The starting design was a helical minibinder of 89 residues, set against the nucleotide-binding cleft of UMP-CMP kinase from Pentapetalae. All structures and outcomes described here were computed, and none has been confirmed by experiment.

Target sequence: MGSVEATNKDANGSPAEKNPTVVFVLGGPGSGKGTQCANIVDNFKFTHLSAGDLLRAEIKSGSENGTMIQNMIKEGKIVPSEVTIKLLQKAMKESGNDKFLIDGFPRNEENRAAFEKVTGIEPAFVLYFDCPEEEMERRLLSRNQGREDDNIETIRKRFKVFLESSLPVINYYDAKGKVRKINAARSVEEVFETVKGIFGSKNEKVISVSIACSVVSHFVIT

Starting binder: MTLVERFLASRFNPEFEALLDRYAPRFREAARLNSDELKDYEYDAFEADLYFLKRAFAQRNGLDEDEYRELRRQFASFKREIFRIAESR

Backbone model:
Amino acid sequence: MGSVEATNKDANGSPAEKNPTVVFVLGGPGSGKGTQCANIVDNFKFTHLSAGDLLRAEIKSGSENGTMIQNMIKEGKIVPSEVTIKLLQKAMKESGNDKFLIDGFPRNEENRAAFEKVTGIEPAFVLYFDCPEEEMERRLLSRNQGREDDNIETIRKRFKVFLESSLPVINYYDAKGKVRKINAARSVEEVFETVKGIFGSKNEKVISVSIACSVVSHFVIT
Amino acid sequence: MTLVERFLASRFNPEFEALLDRYAPRFREAARLNSDELKDYEYDAFEADLYFLKRAFAQRNGLDEDEYRELRRQFASFKREIFRIAESR
């Protein structure tokens, strides 16, 4: 009965649209989140979308958006959320995948709210790489090239900016039980063992919740 | 010969050189734009790619756990120099 394409279209809903799985990846500079994103891609068939990569590619393309983005960054202005969200949507559409790690976005509450409003997508969870300030400072100082922007004072300011902008996003999703907080001070291999436990298809561990009696503030451990 | 010297003498040296060439313009652009946020992103991305290159070397050469830990320690002791080299290309 090829009954009808109209009936099948309605029954199928949006044959061209997917309901993607989105994971936001948050962590300060030097937290190791980039390495873990690559580990996840290698093991779980996610597509890694980095806001930084998308912005750079747009700048390099020479498009009007790329020129605007470049000028805003040079002037210290904030790139509008809509610009970054459009780049993310384009990348998701072009990837052919329906599972995404979004890294470097959202960076603040305005980004978070705009993403949900524009895309209608709520993340499956937020992966938060929590690195203590002292360890992050040590990691960033080990990159020091004698440049002024790599001194301890500058590093502390960057850490504070990350916390002030990103904690509201983390707190928003934590209130929904959607934050998976990871101790990023451990080795890459130890951190990835925790990550593997989180990304296992059925591996939300009840034990992590039980152990954390104060529950809302503890991270998932597997 | 140190494990870093073995790495640089191996088939992974061309891949390491390619990695430096890929990131050098990215580091320069971040500096030109005077963006700490972009610099932090580029450095994190470079460390991630370098990590996987070291991991691949360790796997291909059958390094045991102690040898792999030592490889990582040796690379960590030269981290500043590695970043300096990458930025100067």
């Amino acid at each position: 009965m090829g009954s009808v394409e109209a009936t099948n279209k309605d029954a199928n809903g949006s044959p061209a649209e997917k309901n993607p799985t989105v994971v936001f990846v948050l962590g300060g500079p030097g937290s190791g989140k980039g390495t873990q994103c690559a580990n996840i891609v290698d093991n779980f068939k996610f597509t890694h979308l980095s806001a930084g990569d998308l912005l750079r590619a747009e700048i390099k393309s020479g498009s009007e958006n790329g020129t605007m983005i470049q000028n805003m960054i040079k002037e210290g202005k904030i790139v509008p959320s809509e610009v970054t969200i459009k780049l993310l949507q384009k990348a998701m559409k072009e990837s052919g995948n329906d599972k995404f790690l979004i890294d470097g976005f959202p960076r603040n509450e305005e980004n978070r709210a705009a993403f949900e409003k524009v895309t209608g997508i709520e993340p499956a969870f937020v992966l938060y790489f929590d690195c203590p300030e002292e360890e992050m400072e040590r990691r960033l100082l080990s990159r020091n090239q004698g440049r002024e922007d790599d001194n301890i004072e500058t590093i502390r300011k960057r850490f504070k900016v990350f916390l002030e902008s990103s904690l509201p996003v983390i707190n928003y999703y934590d209130a929904k039980g959607k934050v998976r907080k990871i101790n990023a001070a451990r080795s890459v291999e130890e951190v990835f063992e925790t990550v593997k436990g989180i990304f296992g298809s059925k591996n939300e561990k009840v034990i992590s919740v039980s152990i954390a009696c104060s529950v809302v503030s503890h991270f998932v451990i597997t | 010969m140190t494990l870093v010297e073995r790495f640089l003498a191996s088939r992974f040296n061309p891949e390491f050189e390619a990695l430096l060439d890929r990131y050098a313009p990215r580091f320069r652009e971040a500096a030109r734009l005077n963006s700490d946020e972009l610099k932090d992103y580029e450095y994190d991305a470079f460390e991630a790619d370098l990590y996987f290159l070291k991991r691949a070397f360790a796997q291909r050469n059958g390094l045991d756990e102690d040898e792999y830990r030592e490889l990582r320690r040796q690379f960590a002791s030269f981290k500043r120099e590695i970043f300096r080299i990458a930025e100067s290309r």

The binder's third helix made most of the contacts. Its Glu37, Asp40, Glu42, Asp44 and Glu47 formed salt bridges with the kinase's arginines, while its Tyr51 and Phe52 rested on the target helix bearing Thr35. From the second helix, Leu33 lay against target Ile73 and Lys74, and the fourth helix reached target Ser142 to Arg147 and Glu189. Each mutant was made from, and compared with, the best design up to that point, which I call the reference.

The first mutant combined Leu33Ile, Asp36Glu, Leu38Glu and Ala48Pro, and it was predicted to be strongly deleterious. It had no reliable placement on the kinase, so its contacts could not be read. Proline at 48 may have disturbed the main interface helix where alanine had met target Thr35, but with these edits made together, that was only a guess.

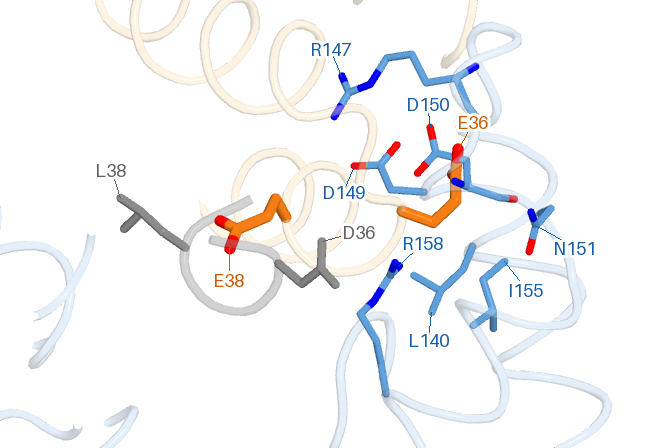
Asp36Glu and Leu38Glu overlaid on the reference pose near target Arg147, Asp149 and Arg158, with old side chains in gray, new ones in orange and target residues in blue. In every panel, a dashed line is a polar contact in that particular model; the discussion ignores those that don't recur across predictions.

Leu38Phe outperformed the starting design in silico and became the reference. The leucine on the third helix had only grazed target Arg56, whereas the phenylalanine lay against Leu55, Arg56 and Ile73. The larger ring probably filled a hydrophobic patch that leucine had left underused, outweighing the loss of binder Lys79's packing on target Arg143.

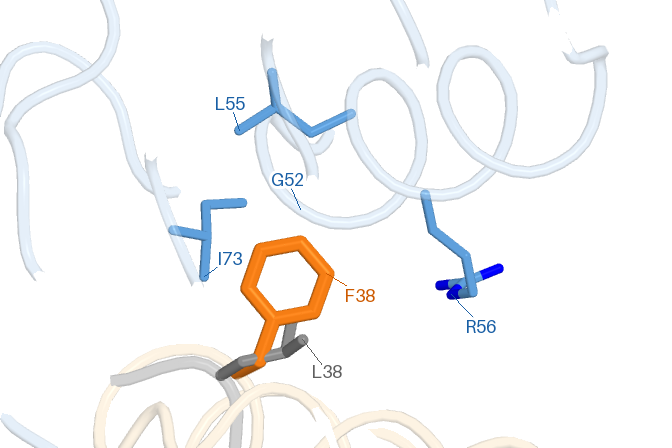
Leu38Phe with target Gly52, Leu55, Arg56 and Ile73.

Glu47Ser was predicted to be deleterious and was set aside. The glutamate, midway along the third helix, had formed a salt bridge with target Arg143, while the short, uncharged serine merely brushed Thr35. Binder Asp44 also lost its bridge to Arg143, and binder Lys79 and Arg80 their hydrogen bonds to target Ser142, suggesting that this whole corner had loosened.

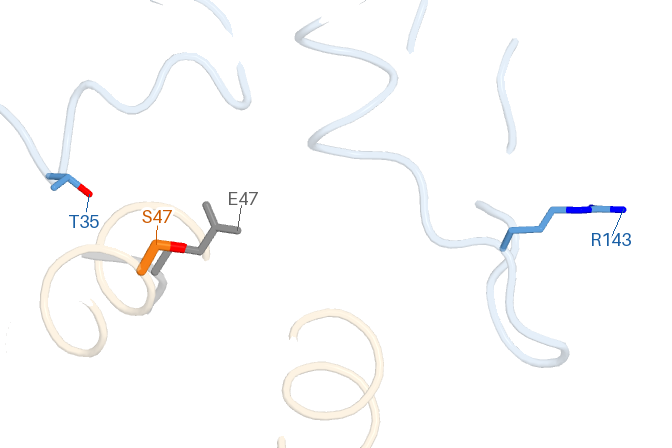
Glu47Ser with target Thr35 and Arg143.

With Tyr41Asn, the mutant outperformed the reference in silico and replaced it. Asparagine kept the tyrosine's hydrogen bonds to target Ser50 and Asp53 and its contact with Gly52, while shedding the remaining packing. Binder Asp44 gained a salt bridge to target Lys33, and binder Phe52 reached target Asp42. A compact amide may have supplied the same polar contacts while letting the helix settle more comfortably.

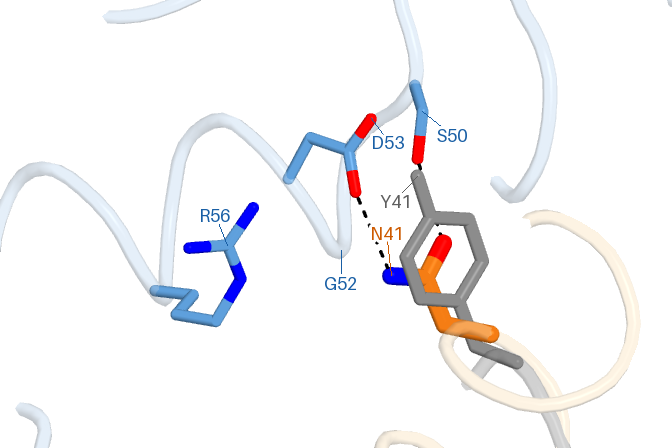
Tyr41Asn with target Ser50, Gly52, Asp53 and Arg56.

Arg26Met, Glu37Lys, Glu47Asp and Arg80Met together underperformed badly in silico, leaving no dependable pose. In the reference, binder Arg26, Glu37 and Glu47 had paired with target Asp53, Arg107 and Arg143, respectively, and binder Arg80 had lain along Gln145 and Gly146. Putting lysine opposite Arg107 was a plausible source of repulsion, though its effect could not be separated from the others.

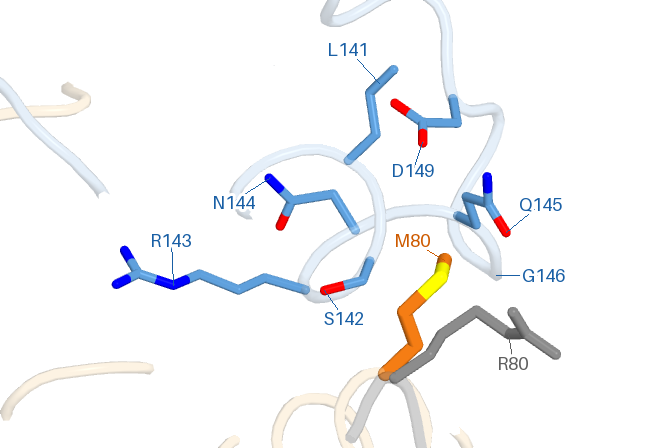
Arg80Met overlaid on the reference pose beside target Ser142 through Gly146.

The combination of Phe38Leu, Glu47Asp, Tyr51Trp and Arg55Tyr was predicted to be highly deleterious, and its position on the target was uncertain. It undid the helpful phenylalanine, shortened the acid facing target Arg143, enlarged the ring on Thr35 and Val188, and removed the charge paired with Asp42. Several of these could have contributed.

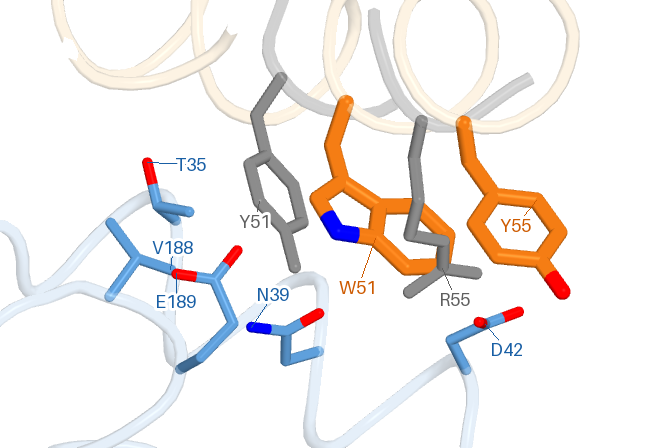
Tyr51Trp and Arg55Tyr overlaid on the reference pose near target Thr35, Asn39, Asp42 and Val188.

Ala56Phe underperformed in silico, so the alanine stayed. This third-helix position had made no consistent contact with the kinase. The new ring found target Phe219, near the C-terminus and outside the main site, while binder Tyr68 lost its packing on target Glu189. The peripheral contact apparently brought too little to pay for any disturbance it caused.

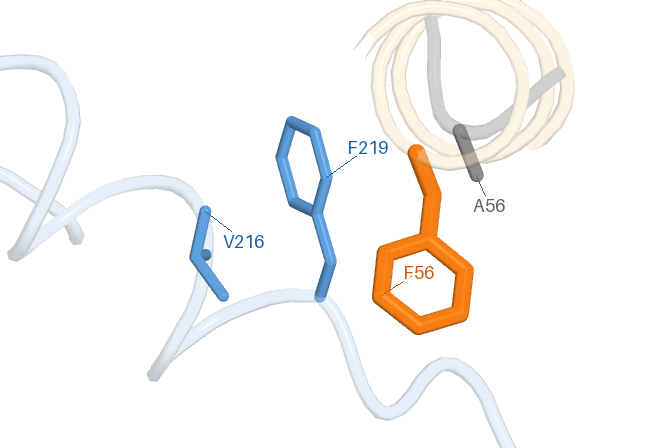
Ala56Phe with target Val216 and Phe219.

A mutant carrying Glu29Asp, Asp36Glu, Tyr51Trp and Phe52Ala was predicted to be roughly neutral and was not adopted. Binder Asp29 formed a salt bridge with target Lys60, Glu36 added one with target Arg158, and Trp51 extended its packing to target Asn39. Alanine at 52, however, gave up the phenylalanine's contacts with target Ala38, Asn39 and Asp42. Gains and losses may have cancelled.

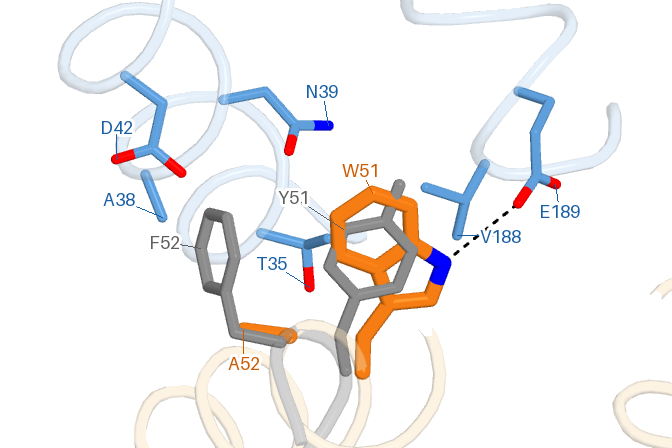
Tyr51Trp and Phe52Ala with target Thr35, Ala38, Asn39, Asp42 and Val188.

Asp44Lys was predicted to be severely deleterious, and no trustworthy pose remained. The aspartate had bridged target Lys33 and Arg143 beside the glycine-rich phosphate-binding loop. Such a site is built to hold negative charge, so a lysine there most likely replaced attraction with repulsion. Here a single edit was enough to unsettle the entire predicted complex.

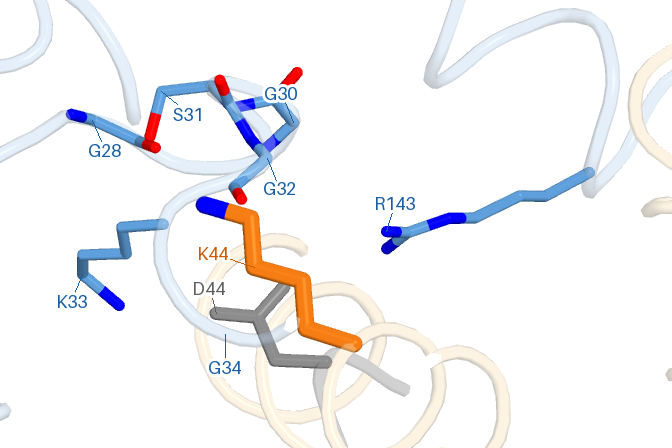
Asp44Lys overlaid on the reference pose near target Gly30, Lys33, Gly34 and Arg143.

For Arg55Gln, the predicted effect was essentially neutral, and the reference kept its arginine. Glutamine lost the salt bridge to target Asp42 and found no lasting partner, while nearby binder residues made small exchanges of contacts. This ion pair near the end of the third helix seemed dispensable, perhaps because water competes well at the rim of an interface.

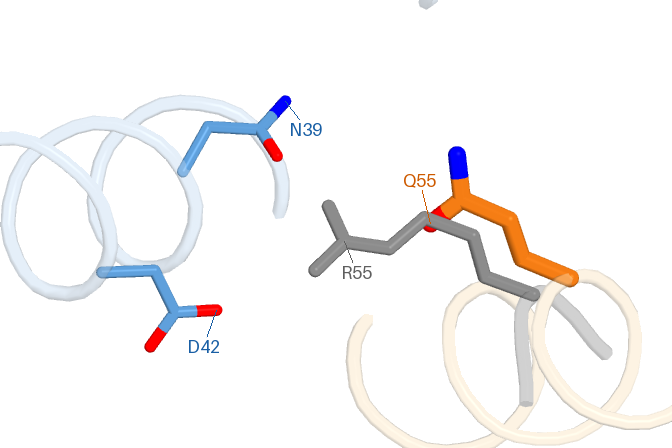
Arg55Gln with target Asn39 and Asp42.

Arg26Lys, Glu29Asp, Glu47Phe and Arg72Met, made together, underperformed by a wide margin in silico and gave no convincing pose. The first two edits preserved charge on the second helix, near target Asp53 and Gln70. The others removed the partners of target Arg143 and Glu189. The loss of Glu47 fitted the earlier serine result, but it was not isolated here.

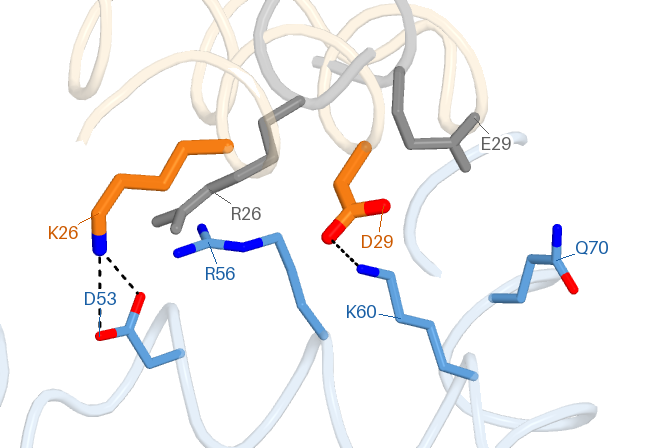
Arg26Lys and Glu29Asp with target Asp53, Arg56, Lys60 and Gln70.

Arg80Val was predicted to be deleterious and was not retained. On the fourth helix, the arginine had lain along target Gln145 and Gly146, with a backbone hydrogen bond to Ser142. Valine kept only the Gln145 contact, and binder Lys79 came away from target Ser142. A short, branched side chain probably covered this loop less well, and it is also a poorer helix former.

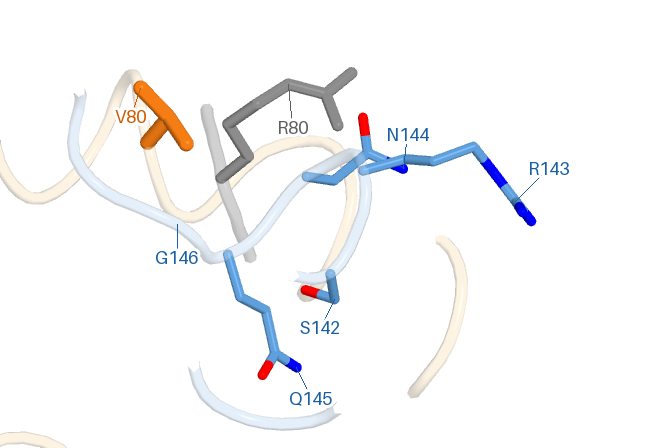
Arg80Val with target Ser142, Gln145 and Gly146.

Leu33Ala fell far short of the reference in silico. Leucine had rested against target Ile73 and Lys74, whereas alanine made no sustained contact, and binder Phe38 also lost its packing on target Arg56. The size of the effect suggested that Leu33 anchored the second helix and supported the hydrophobic cluster it shared with Phe38.

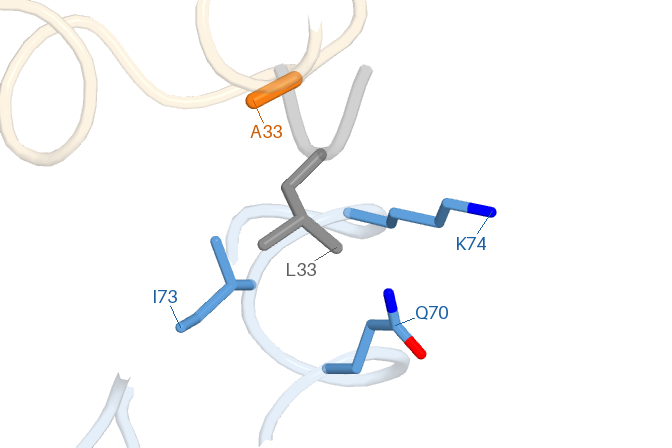
Leu33Ala with target Gln70, Ile73 and Lys74.

The set Asp40Ser, Glu47Phe, Arg55Tyr and Tyr68Arg was predicted to be strongly deleterious, with no well-defined pose. It stripped away the binder's salt bridges to target Arg158, Arg143 and Asp42 and replaced the tyrosine hydrogen-bonded to Glu189. Removing acids from so basic a cleft was a likely cause, although no individual edit could be blamed.

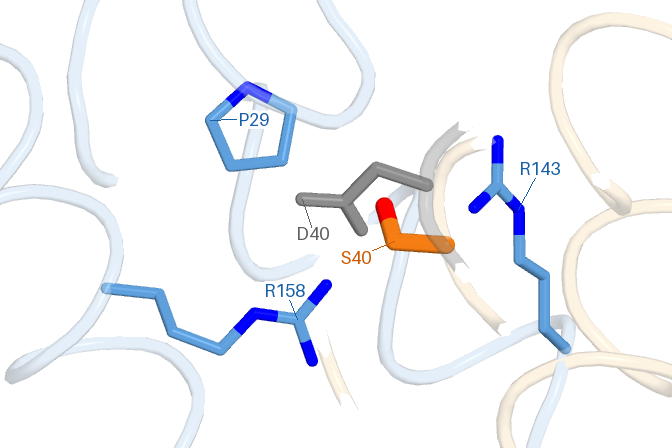
Asp40Ser overlaid on the reference pose near target Pro29, Arg143 and Arg158.

Arg11Glu, Glu37Trp, Tyr51Trp and Phe52Arg were jointly predicted to be beneficial, and this mutant became the reference. Binder position 11, in a loop, stayed clear of the target. Trp37 traded a salt bridge with target Arg107 for broad packing on Ala51, Gly52, Leu55, Gly104 and Arg107, and Trp51 added target Ala38 and Asn39 to the tyrosine's contacts. Binder Arg52 paired with target Asp42 and hydrogen-bonded to the Ala38 backbone. Meanwhile, binder Asp44 lost its bridge to target Arg143 but gained a hydrogen bond to the Gly34 backbone. The burial at 37 and charge pairing at 52 were both reasonable explanations, but the credit belonged to the set.

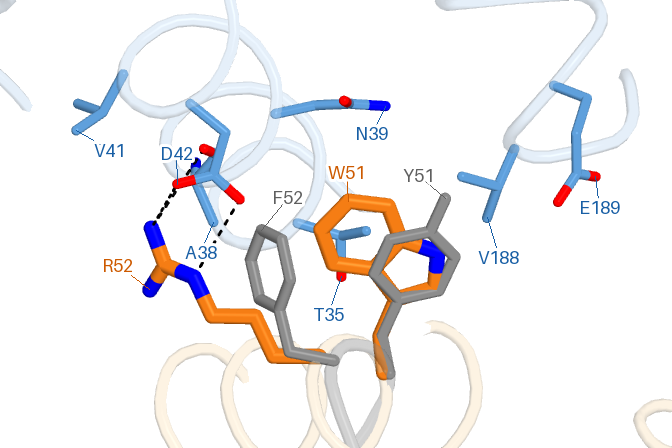
Tyr51Trp and Phe52Arg with target Thr35, Ala38, Asn39, Asp42 and Val188.

Tyr43Phe, Ala48Ile, Arg55Gln and Lys79Val together underperformed heavily in silico, and the complex could not be placed with confidence. Binder Tyr43 had hydrogen-bonded to target Arg147, Lys79 had lain on target Arg143, and Ala48 had sat directly against target Gly34, where isoleucine may not have fitted. Arg55Gln had been neutral alone in an earlier reference, making it a less likely culprit.

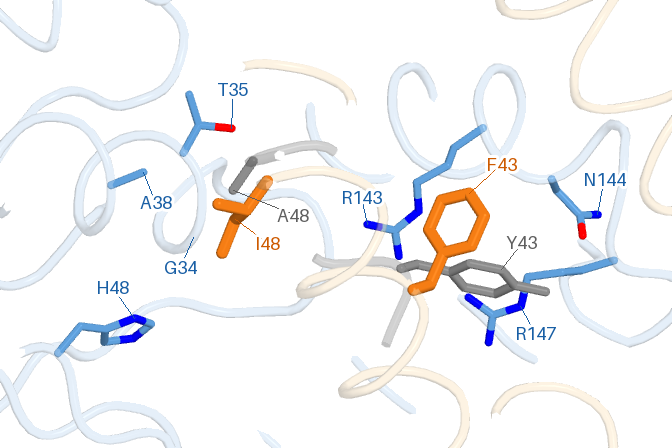
Ala48Ile and Tyr43Phe overlaid on the reference pose near target Gly34, Thr35, Arg143 and Arg147.

The reversion Trp51Tyr was predicted to be about neutral, and tryptophan was kept. Tyrosine still lay on target Thr35, Asn39 and Val188, exchanging the Ala38 contact for a hydrogen bond to Asn39. Either ring therefore seemed adequate, which suggested that the earlier joint gain had come mainly from the edits at 11, 37 and 52 as a group.

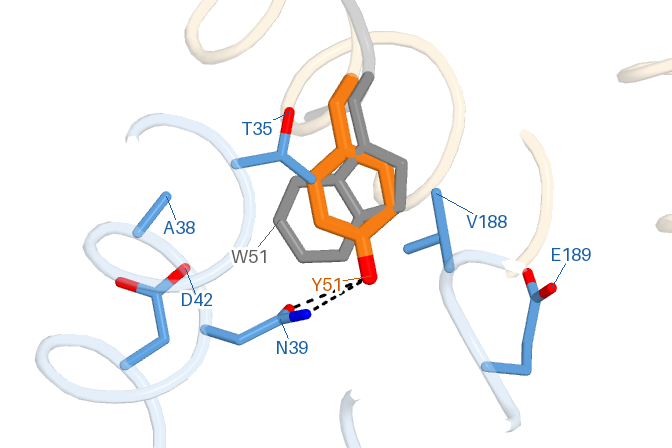
Trp51Tyr with target Thr35, Ala38, Asn39 and Val188.

Leu33Tyr, Lys39Tyr, Asn41Arg and Arg72His in combination were predicted to be very deleterious, and no credible pose emerged. They altered the leucine against target Ile73, removed the binder's charged partners for target Asp149 and Glu189, and put a long cation in the spot beside target Ser50 and Gly52. Crowding and lost ion pairs were both possible causes.

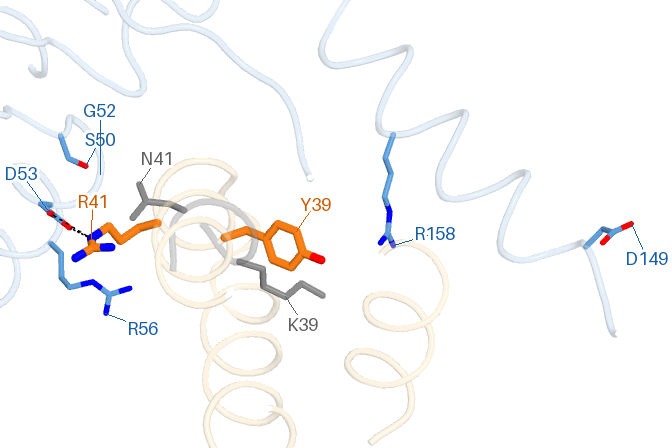
Asn41Arg and Lys39Tyr overlaid on the reference pose near target Ser50, Gly52, Asp53 and Asp149.

The best design overall carried Arg11Glu, Glu37Trp, Leu38Phe, Tyr41Asn, Tyr51Trp and Phe52Arg. It far outperformed the starting design in silico, and its interface was predicted with confidence.

Final binder: MTLVERFLASEFNPEFEALLDRYAPRFREAARLNSDWFKDNEYDAFEADLWRLKRAFAQRNGLDEDEYRELRRQFASFKREIFRIAESR

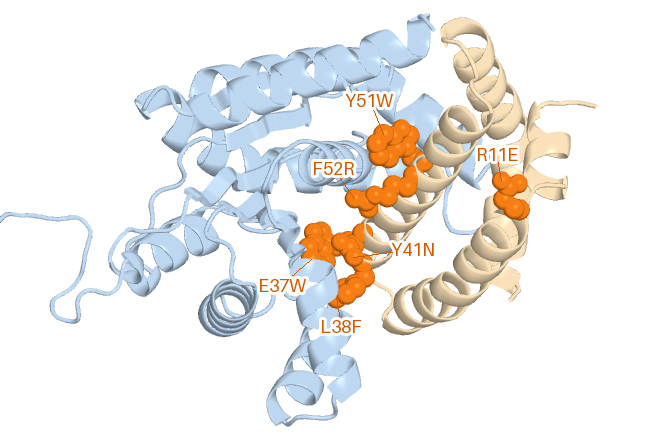
The whole final complex, with the target in pale blue, the binder in pale orange and side chains that differ from the start as orange spheres.

For this kinase, the predictions favored a helix that laid acids into the basic cleft and covered the hydrophobic surface beside it. The clearest requirements in the binder were a negative charge at 44, facing target Lys33, and a substantial hydrophobic side chain at 33, such as leucine, against target Ile73. Phenylalanine was preferred to leucine at 38, over target Leu55 and Ile73, and asparagine to tyrosine at 41, beside target Ser50. Glutamate at 47 and arginine at 80 each did better than a shorter replacement, although Glu47's bridge to target Arg143 was no longer evident in the final complex.

Binder Trp37 against target Leu55 and Arg107, and binder Arg52 opposite target Asp42, were favored only as part of a group. Asp40 facing target Arg158 and a small residue at 48 against target Gly34 looked worth keeping, though neither was tested alone. Position 51 accepted tyrosine or tryptophan, and 55 tolerated glutamine. The predictions argued against putting a positive charge at 44, trimming the side chains at 33, 47 or 80, or adding a bulky ring at 56 to reach beyond the main site.